The surface that the binder covers is a patch of mixed character, where greasy side chains sit among acids and lysines drawn from helices, strands and the loops between them. It belongs to putative nuclease p44 from Clostridia, and the sequence shown may be only one domain of that protein.

Target sequence: MREKVIEQKLRIEVKAKGGLALKFTSPGMAGVPDRIVLTSDGRVYFVELKAPGKHLSPRQVKISCLLEKLGHKVWVIDCLEKVEEFVDEIYSP

The binder is a nanobody, a single antibody domain that reaches its target mainly through three loops, CDR1, CDR2 and CDR3.

Starting binder sequence: QVQLVESGGGLVQVGGSLRLSCVVSGSGFSLADHGWYRQAPGKRREMVADISHTGIITYAGSVKGRFTISRDNAKKTSYLQMNNVKPEDTGVYYCRLKLSRDYWGQGTQVTVSS

Structure prediction before any mutation:
């Protein structure tokens, strides 16, 4: 399964809930999460997509630890089931 | 809703071992970061061990080398193996599950006796 299939599911399911899954980049800082998810009620989630069996690079680990210290979890999603779990969790009442 | 139930606490002699379990009901377990915290009387609740949903583990310095955190996603359970326990390990142990919000168990008492 390719990462792009996982990305497409995330984008479609978030949009169906009234949100946006946008590509996230930070010029000058490598290793930031590759997506941000915005909900209609003003919440933001950082998401790193991986093909199954792939792991965070050392730079991505460093940046995820930095974001965690700032209070922001980096959600690592590597399969279609985890896309469903993520969307269900962030939209649960 | 998400619920957490700790078990495995009790009385243990100095130098002994205990294994704490935290069973999680509800969805989202595989994406959750898990932690164990403890609180001694008159002290603040402190982190003991943490294991992220990507497998990154962190220990408090006071337990490193003696305690081991692990998780079993199939059983929706996290574990804290406590070896070579010391009197200062006495306290109520809480499991924490971090998803979109924090979830806490009710706690399990660990008492280390000489």
């Amino acid at each position: 399964m390719r990462e792009k299939v996982i990305e497409q599911k995330l984008r479609i399911e978030v949009k169906a809930k009234g949100g946006l899954a946008l590509k996230f980049t930070s010029p000058g800082m490598a290793g930031v999460p590759d997506r941000i998810v915005l909900t209609s009620d003003g919440r933001v989630y950082f998401v790193e997509l991986k093909a199954p069996g792939k792991h965070l690079s050392p730079r991505q680990v460093k940046i995820s630890c930095l974001l965690e210290k700032l209070g922001h979890k980096v959600w690592v999603i590597d399969c279609l089931e985890k896309v469903e779990e993520f969307v269900d969790e962030i939209y649960s009442p | 809703q998400v619920q957490l139930v700790e078990s495995g606490g009790g009385l243990v002699q100095v130098g002994g071992s205990l294994r704490l379990s935290c069973v999680v009901s509800g969805s989202g377990f595989s994406l959750a970061d898990h932690g164990w915290y403890r609180q001694a009387p008159g002290k603040r609740r402190e982190m003991v061990a943490d294991i992220s949903h990507t497998g990154i583990i962190t220990y408090a310095g006071s337990v490193k080398g003696r305690f081991t955190i692990s998780r079993d996603n199939a059983k929706k359970t996290s574990y804290l193996q406590m070896n070579n326990v010391k009197p200062e390990d006495t306290g109520v142990y809480y499991c924490r599950l971090k998803l979109s919000r924090d979830y806490w168990g009710q706690g399990t008492q660990v008492t280390v006796s000489s």

Residues are numbered sequentially along each chain as shown, not by an antibody scheme. Everything reported here, structures and outcomes alike, is computed from predicted complexes and judged at the binding interface; nothing is measured.

In the starting complex, the target offers the acids E68, E85 and E89, the lysines K73 and K82, and the hydrophobic residues W75, V76, F86 and P93. The binder's L31 in CDR1 packs against W75, K82, E85 and F86, and its backbone hydrogen-bonds to K73. Its L99 in CDR3 packs against W75 and E89. In each round below, changes are made to the parent sequence, which is the best design found up to that point.

The first round makes two changes, D33S in CDR1 and R101L in CDR3. The result is a far poorer predicted binder, and the parent sequence stays as it is. In the parent, the binder's D33 forms a salt bridge with the target's K73 while lying close to the like-charged E68, and R101 hydrogen-bonds to the backbone of P93. The variant's placement on the target is too uncertain for its new contacts to be read. One possible factor is that leucine has no side-chain group able to replace the arginine's hydrogen bond.

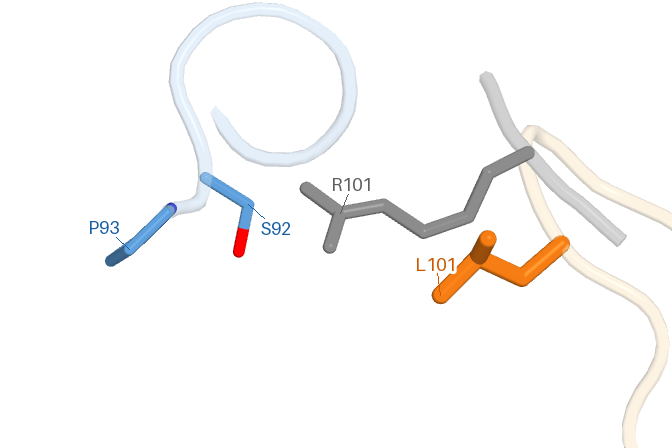
Close-up of R101L near the target's S92 and P93, with the old side chain in gray, the new one in orange and the target's residues in blue. Here and below, any dashes link polar atoms that lie close in one sampled model; the description keeps to bonds found in a majority of the models.

The next round changes two neighbors in CDR3, S100W and R101H. This variant also ranks far lower, and neither change is kept. The parent's S100 hydrogen-bonds to the target's E89 through both backbone and side chain and packs against it, while R101 again holds the backbone of P93. The prediction does not settle on a reliable pose, so the contacts cannot say which change does the harm. Histidine is shorter than arginine and may not reach P93.

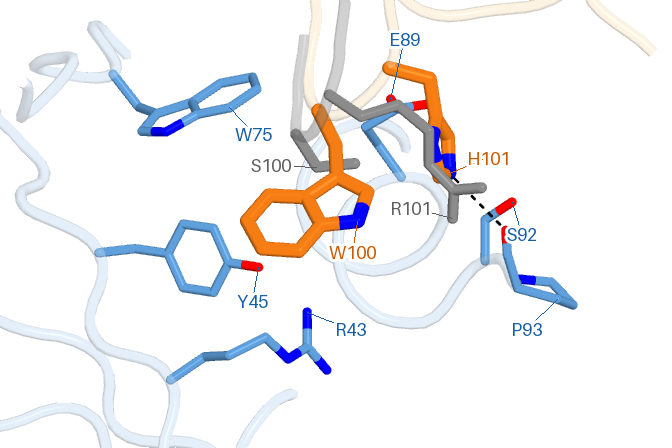
Close-up of S100W and R101H, with the target's R43, Y45, W75, E89, S92 and P93.

Attention moves to CDR2 with S52T and H53D. The pair makes a poorer predicted binder, and the parent sequence carries on. S52 has no steady contact with the target, and neither does T52. H53 starts with hydrogen bonds to K73 and to the backbone of V76; D53 has a salt bridge with K73 instead. The binder's S30 also loses its hydrogen bond to E85. An acid facing a lysine is a sensible charge match, so the contacts do not clearly explain the drop.

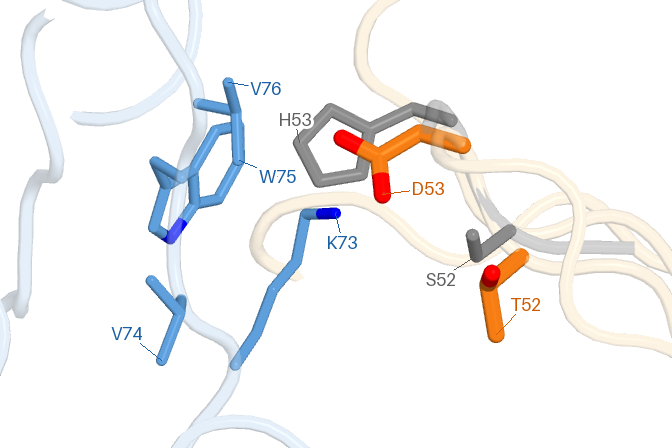
Close-up of S52T and H53D, with the target's K73, V74, W75 and V76.

K98E and S100R, both in CDR3, come next. Together they rank about level with the parent sequence, which is retained. K98 gives up a salt bridge with the target's E68, and E98 places a like charge near it. R100 keeps the backbone hydrogen bond to E89, packs on Y45 and E89, and adds hydrogen bonds to S92 and its backbone, although it lies close to the like-charged R43. The binder's H53 also gains a hydrogen bond to the backbone of V74. The new arginine contacts may offset the poor charge match at 98, but the pair cannot show this.

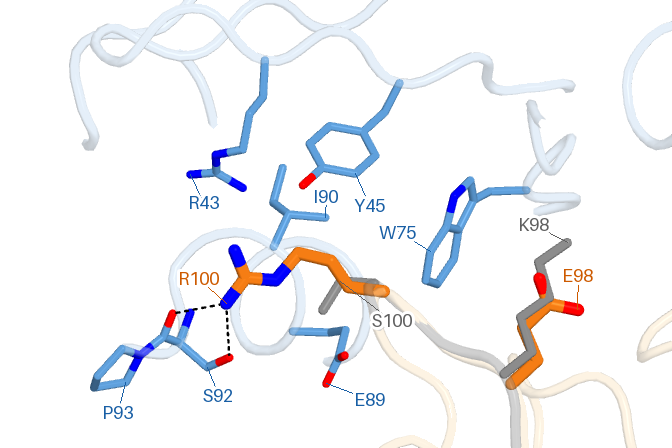
Close-up of K98E and S100R, with the target's R43, Y45, W75, E89, I90, S92 and P93.

A further round pairs A32P in CDR1 with Y103R in CDR3. It ranks far lower, and both changes are dropped. The parent's contacts here are light: A32 only grazes the target's K73, and Y103 only grazes E89. An arginine near E89 looks reasonable by charge, yet the model gives no dependable position for the variant. Nothing in the contacts explains the result or separates the two changes.

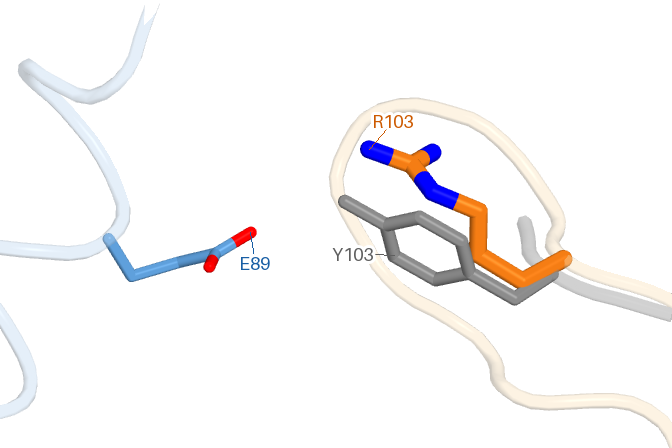
Close-up of Y103R laid onto the earlier design's pose, beside the target's E89.

A32E in CDR1 is then combined with I56T in CDR2. The outcome is again a far poorer predicted binder, and the parent sequence is unchanged. A32 lies at the edge of K73, and I56 makes slight contact with the target's V61. With no trustworthy pose for the variant, its own contacts stay unknown. Threonine is more polar than isoleucine, which may suit V61 less well, though A32E could equally be responsible.

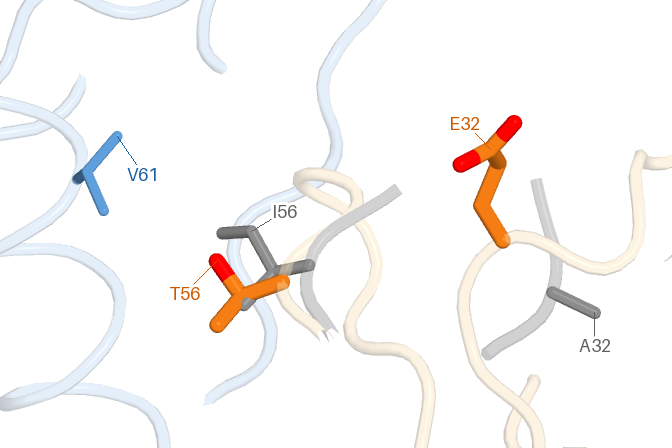
Close-up of A32E and I56T laid onto the earlier design's pose, with the target's V61.

L99F, in CDR3, is tested alone. It ranks lower than the parent sequence and is not carried forward. Both leucine and phenylalanine pack against the target's W75 and E89, so the listed contacts are the same before and after. They do not explain the drop; they show only that keeping the same neighbors does not guarantee an equally good fit.

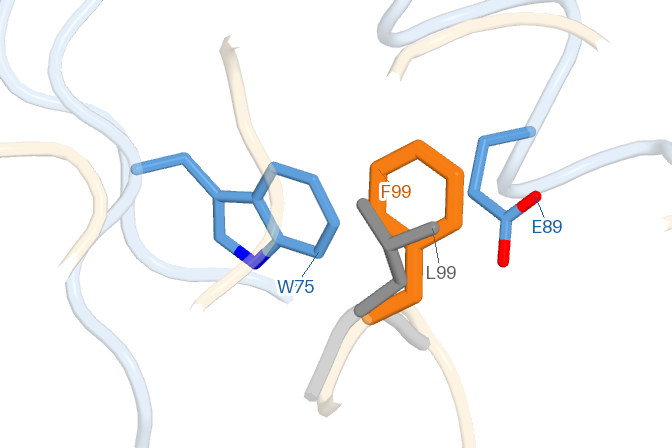
Close-up of L99F against the target's W75 and E89.

T54Y is a single change in CDR2. It is a better predicted binder, and Y54 enters the parent sequence. The original threonine packs on the target's V76 alone, whereas tyrosine packs on L56, S64 and V76. The likely reason is size: the larger aromatic side chain covers more of this largely hydrophobic patch.

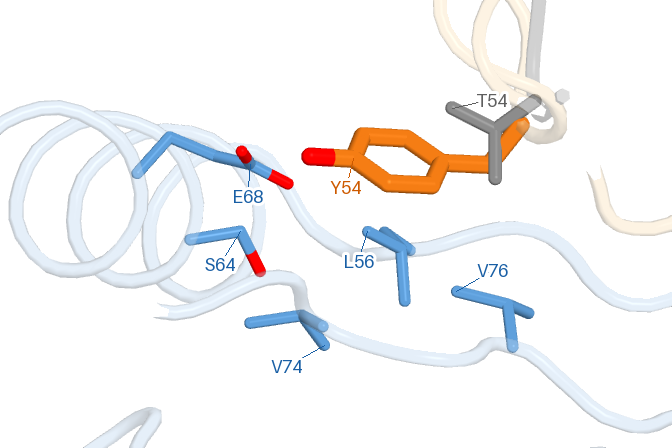
Close-up of T54Y, with the target's L56, S64, E68, V74 and V76.

With Y54 in place, D33E in CDR1 is paired with Y103M in CDR3. The variant ranks far lower, and the parent sequence keeps D33 and Y103. D33 has its salt bridge with K73 and its uneasy closeness to E68; Y103 touches E89 lightly. The predicted pose is again too unsure to read. Glutamate keeps the negative charge, so it would not be expected to ease any repulsion from E68, but that alone does not account for so large a fall, and Y103M may contribute.

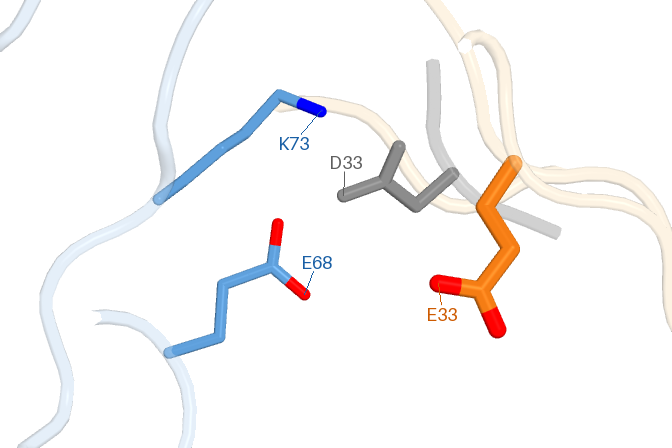
Close-up of D33E, with the target's E68 and K73.

Y54L tests the new CDR2 residue by itself. It ranks about the same as the parent sequence, which keeps its tyrosine. L54 still lies near the target's L56, S64 and V76, and near E68 as well, but more loosely. Around it, contacts are traded: S27 packs on E85, H53 packs on K73 and R101 bonds to the backbone of S92, while S30 loses its bond to E85 and H53 loses its contacts with W75 and the backbone of V76. Leucine is hydrophobic too, which may be why it holds level here.

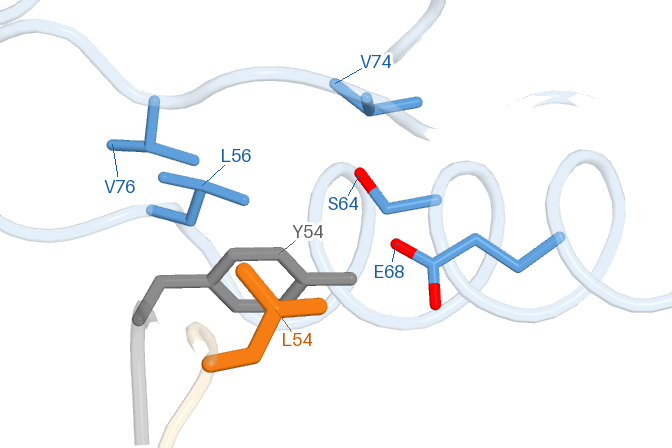
Close-up of Y54L, with the target's L56, S64, E68, V74 and V76.

Position 54 is changed again, now to histidine, in Y54H with R101I. The pair is a poorer predicted binder, and the parent sequence stands. H54 packs on the target's L56 and V76 but no longer on S64. R101, which in this parent makes only light contact with E89 and P93, gives way to an isoleucine with no steady contact. Histidine is smaller and more polar than tyrosine, a plausible handicap on this patch, though R101I may share the blame.

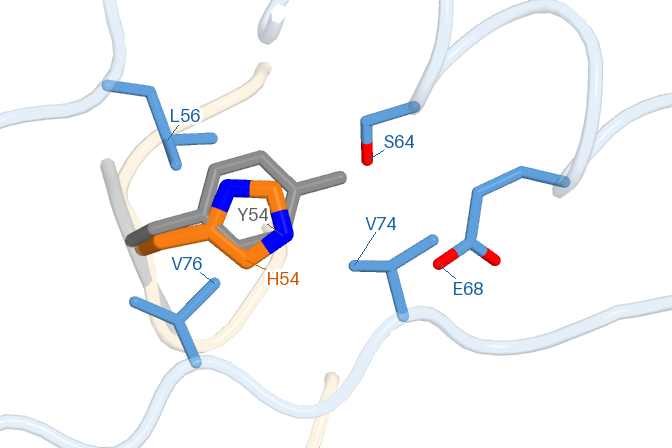
Close-up of Y54H, with the target's L56, S64, E68, V74 and V76.

K98Q and L99F change adjacent CDR3 residues. The variant ranks lower, and neither change is kept. K98 has a salt bridge with the target's E68 and packs on K73; Q98, which carries no charge, makes only slight contact with K73. F99 keeps the packing on W75 and E89. Losing the charge pair may matter, but this round cannot divide the effect between the two positions.

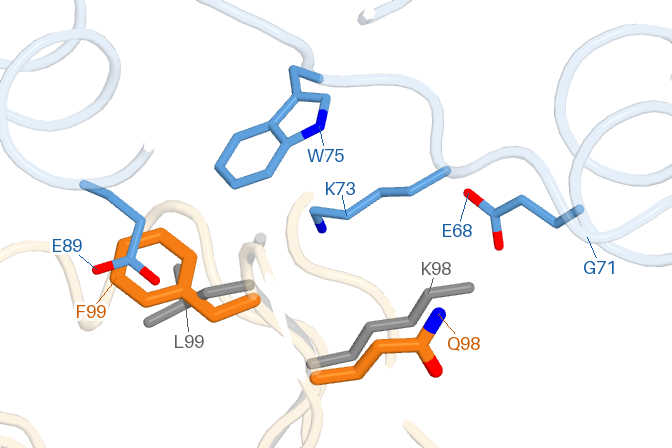
Close-up of K98Q and L99F, with the target's E68, G71, K73, W75 and E89.

L99F is now tried alone in the parent that carries Y54. It is a poorer predicted binder, as it was before Y54 arrived, and L99 remains. The side chain still packs on the target's W75 and E89, so the contacts once more give no reason. The result does show that L99F is unfavorable without K98Q.

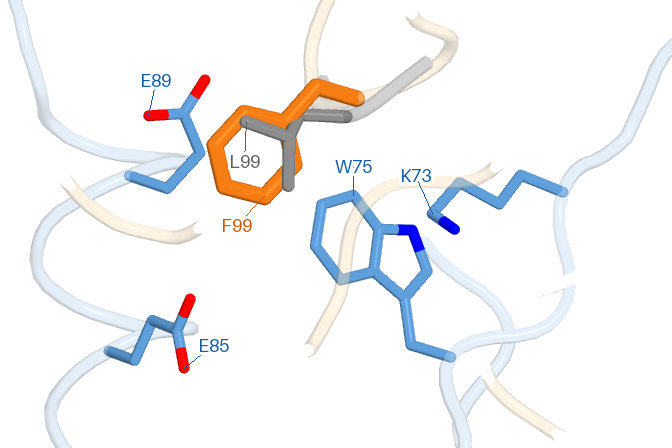
Close-up of L99F in the Y54 parent, with the target's K73, W75, E85 and E89.

Two earlier changes meet in Y54L with S100R. They rank about level with the parent sequence, which is left as it is. L54 again sits loosely by L56, S64, E68 and V76. R100 packs on the target's Y45 and E89, keeps its backbone bond to E89, and adds side-chain bonds to S92 and to the backbones of E89 and S92, with R43 close by. Since Y54L alone also ranks level, S100R seems to bring little net change; its added bonds may be offset by the like charge of R43.

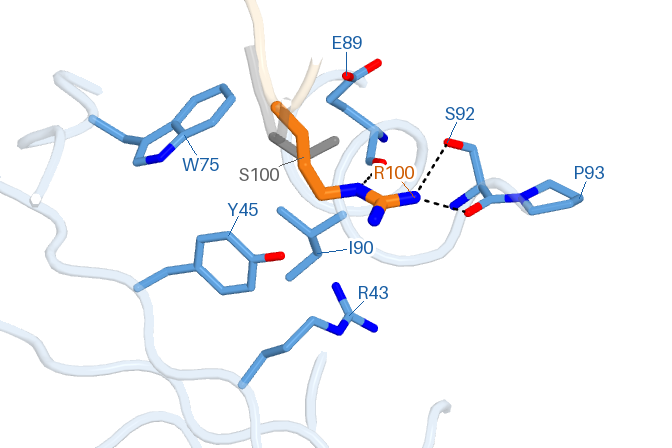
Close-up of S100R, with the target's R43, Y45, W75, E89, I90, S92 and P93.

L99I is a subtle single change, swapping one hydrophobic residue for another of the same size but different branching. It ranks far lower, and L99 is retained. I99 still packs on the target's W75 and E89, and S100 even gains packing on W75, while K98 loses its salt bridge with E68. That loss alone is a doubtful explanation, because the K98E and S100R pair also lacks the bridge and ranks level. Sensitivity to side-chain shape is a possibility the contacts cannot confirm.

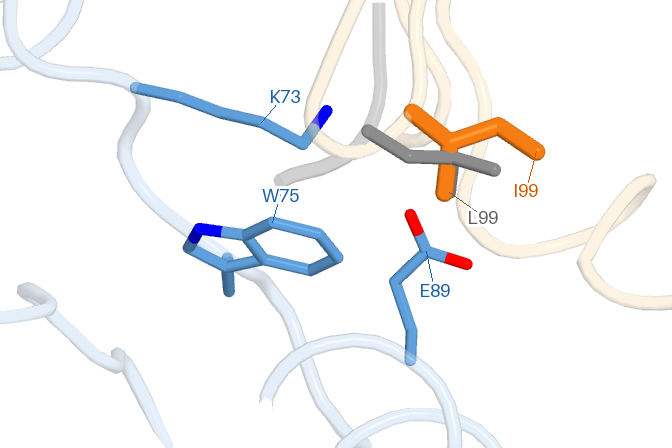
Close-up of L99I, with the target's K73, W75 and E89.

D33N in CDR1 and S100A in CDR3 are made together. The pair is a better predicted binder, and both changes join Y54 in the parent sequence. N33 gives up the salt bridge with K73 but hydrogen-bonds to E68. A100 loses the serine's side-chain bond to E89, keeps the backbone bond, and packs on Y45, E89 and I90. Y54 gains a hydrogen bond to E68 and packing on V74, whereas H53 loses its bond to K73 and K98 its salt bridge with E68. Removing a like charge beside E68 probably helps, but the two changes are never tested apart.

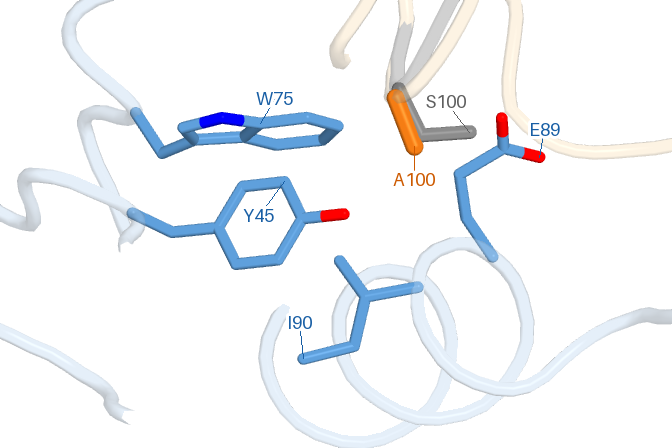
Close-up of S100A, with the target's Y45, W75, E89 and I90.

Y54L returns, this time with A100S, which restores the earlier serine. The variant ranks lower, and the parent keeps Y54 and A100. L54 packs only on the target's L56, where Y54 also reaches S64, V74 and V76 and bonds to E68. S100 regains its side-chain bond to E89 but loses the packing on Y45 and I90. Elsewhere, S27 and Y103 gain packing on E85 and E89, and H53 regains its bond to K73, while H53 loses contacts with W75 and V76 and I56 loses V61. Leucine cannot make the tyrosine's hydrogen bond, a likely but unproven part of the drop.

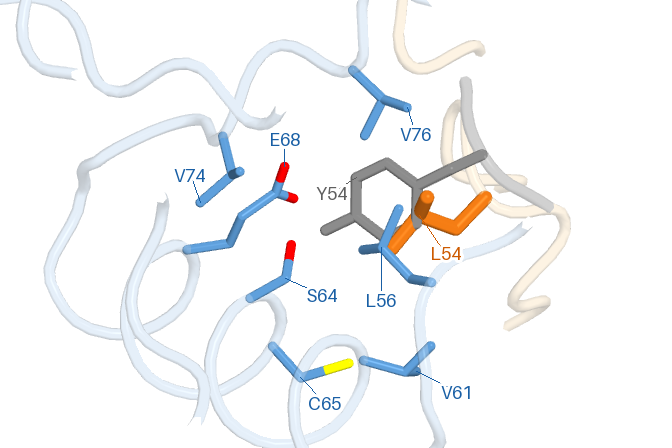
Close-up of Y54L, with the target's L56, V61, S64, C65, E68, V74 and V76.

Y54S cuts the same side chain down without any other change. It is a poorer predicted binder, and Y54 stays. S54 packs only on the target's V76, losing L56, S64, V74 and the bond to E68; H53 also loses its bond to the backbone of V74. Serine is probably too small to cover what tyrosine covers.

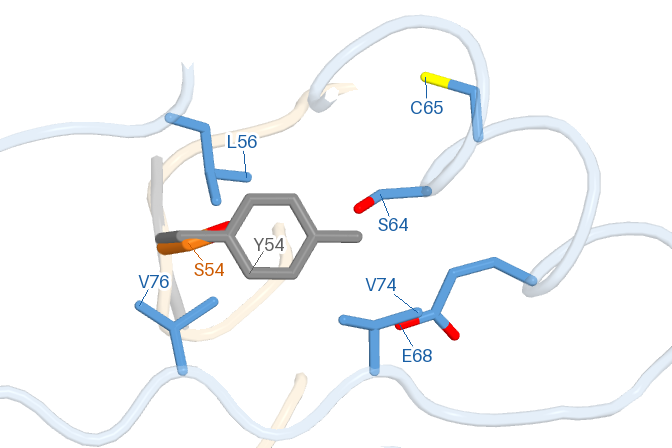
Close-up of Y54S, with the target's L56, S64, C65, E68, V74 and V76.

S52T comes back in CDR2, now with H53S. The pair is a better predicted binder, and both changes are carried forward. T52 still has no steady contact. H53 had packed on the target's W75 and V76 and bonded to the backbones of V74 and V76; S53 only brushes K73, V74 and V76. Y54 loses its packing on V74, while S27 gains packing on E85 and Y103 on E89. The local contacts shrink, so they do not explain the improvement, and the two changes are not separated.

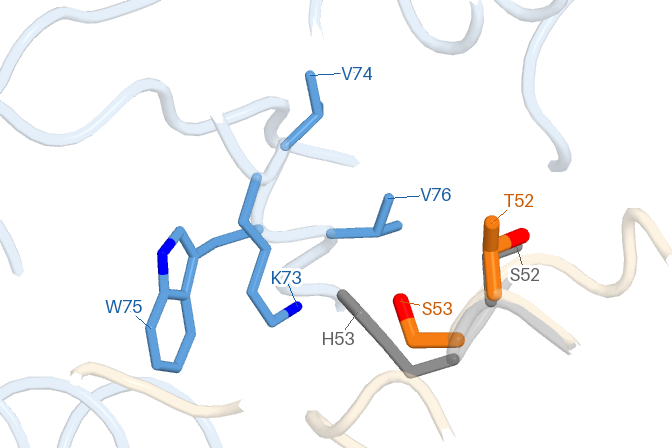
Close-up of S52T and H53S, with the target's K73, V74, W75 and V76.

The best design overall is this latest parent sequence, which combines D33N, S52T, H53S, T54Y and S100A. It ranks far higher than the starting binder, and its predicted interface is confident.

Final binder sequence: QVQLVESGGGLVQVGGSLRLSCVVSGSGFSLANHGWYRQAPGKRREMVADITSYGIITYAGSVKGRFTISRDNAKKTSYLQMNNVKPEDTGVYYCRLKLARDYWGQGTQVTVSS

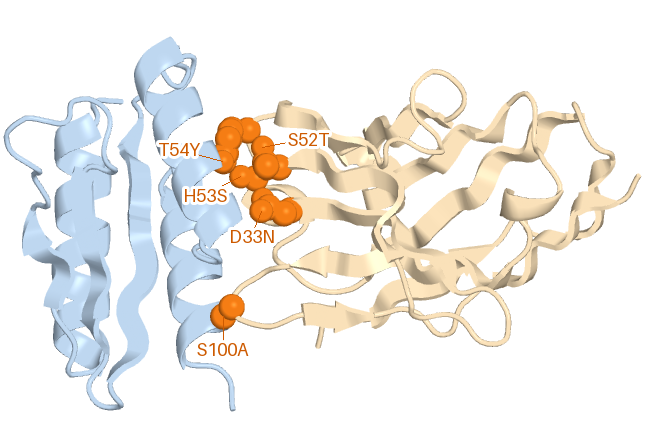
The whole final complex, with the target in pale blue, the binder in pale orange and the side chains that differ from the start shown as orange spheres.

What this target wants, as far as the predictions go, is a binder that covers its hydrophobic patches closely and meets its acids with neutral, hydrogen-bonding groups. The clearest lesson is at position 54. Tyrosine improves on threonine and serine falls short of tyrosine, each in a single change, so a large side chain reaching L56, S64 and V76 is favored. Leucine holds level in one parent, but ranks lower beside A100S in a later one.

Position 99 favors leucine: phenylalanine ranks lower and isoleucine far lower, even though both touch W75 and E89. L31 is never varied, but it packs on W75, K82, E85 and F86 from start to finish and is a sensible residue to keep.

Other lessons carry more doubt because changes came in pairs. Asparagine at 33, facing E68, and alanine at 100, packing on Y45, E89 and I90, are favored together. Arginine at 100 appears tolerated, while tryptophan fails alongside R101H. Threonine at 52 with serine at 53 is favored, whereas the same threonine with aspartate at 53 is not. The salt bridge from K98 to E68 appears dispensable, since the final interface does without it.

R101, which bonds to the backbones of S92 and P93, and Y103, which meets E89, are best left alone: every round that replaces either one ranks lower, though always with a second change present. The same caution covers A32 and I56, the latter packing on V61 and C65 in the final design. The predictions therefore favor avoiding small side chains at 54, substitutes for leucine at 99, and the assumption that more contacts, or a neater charge match, must mean a better binder.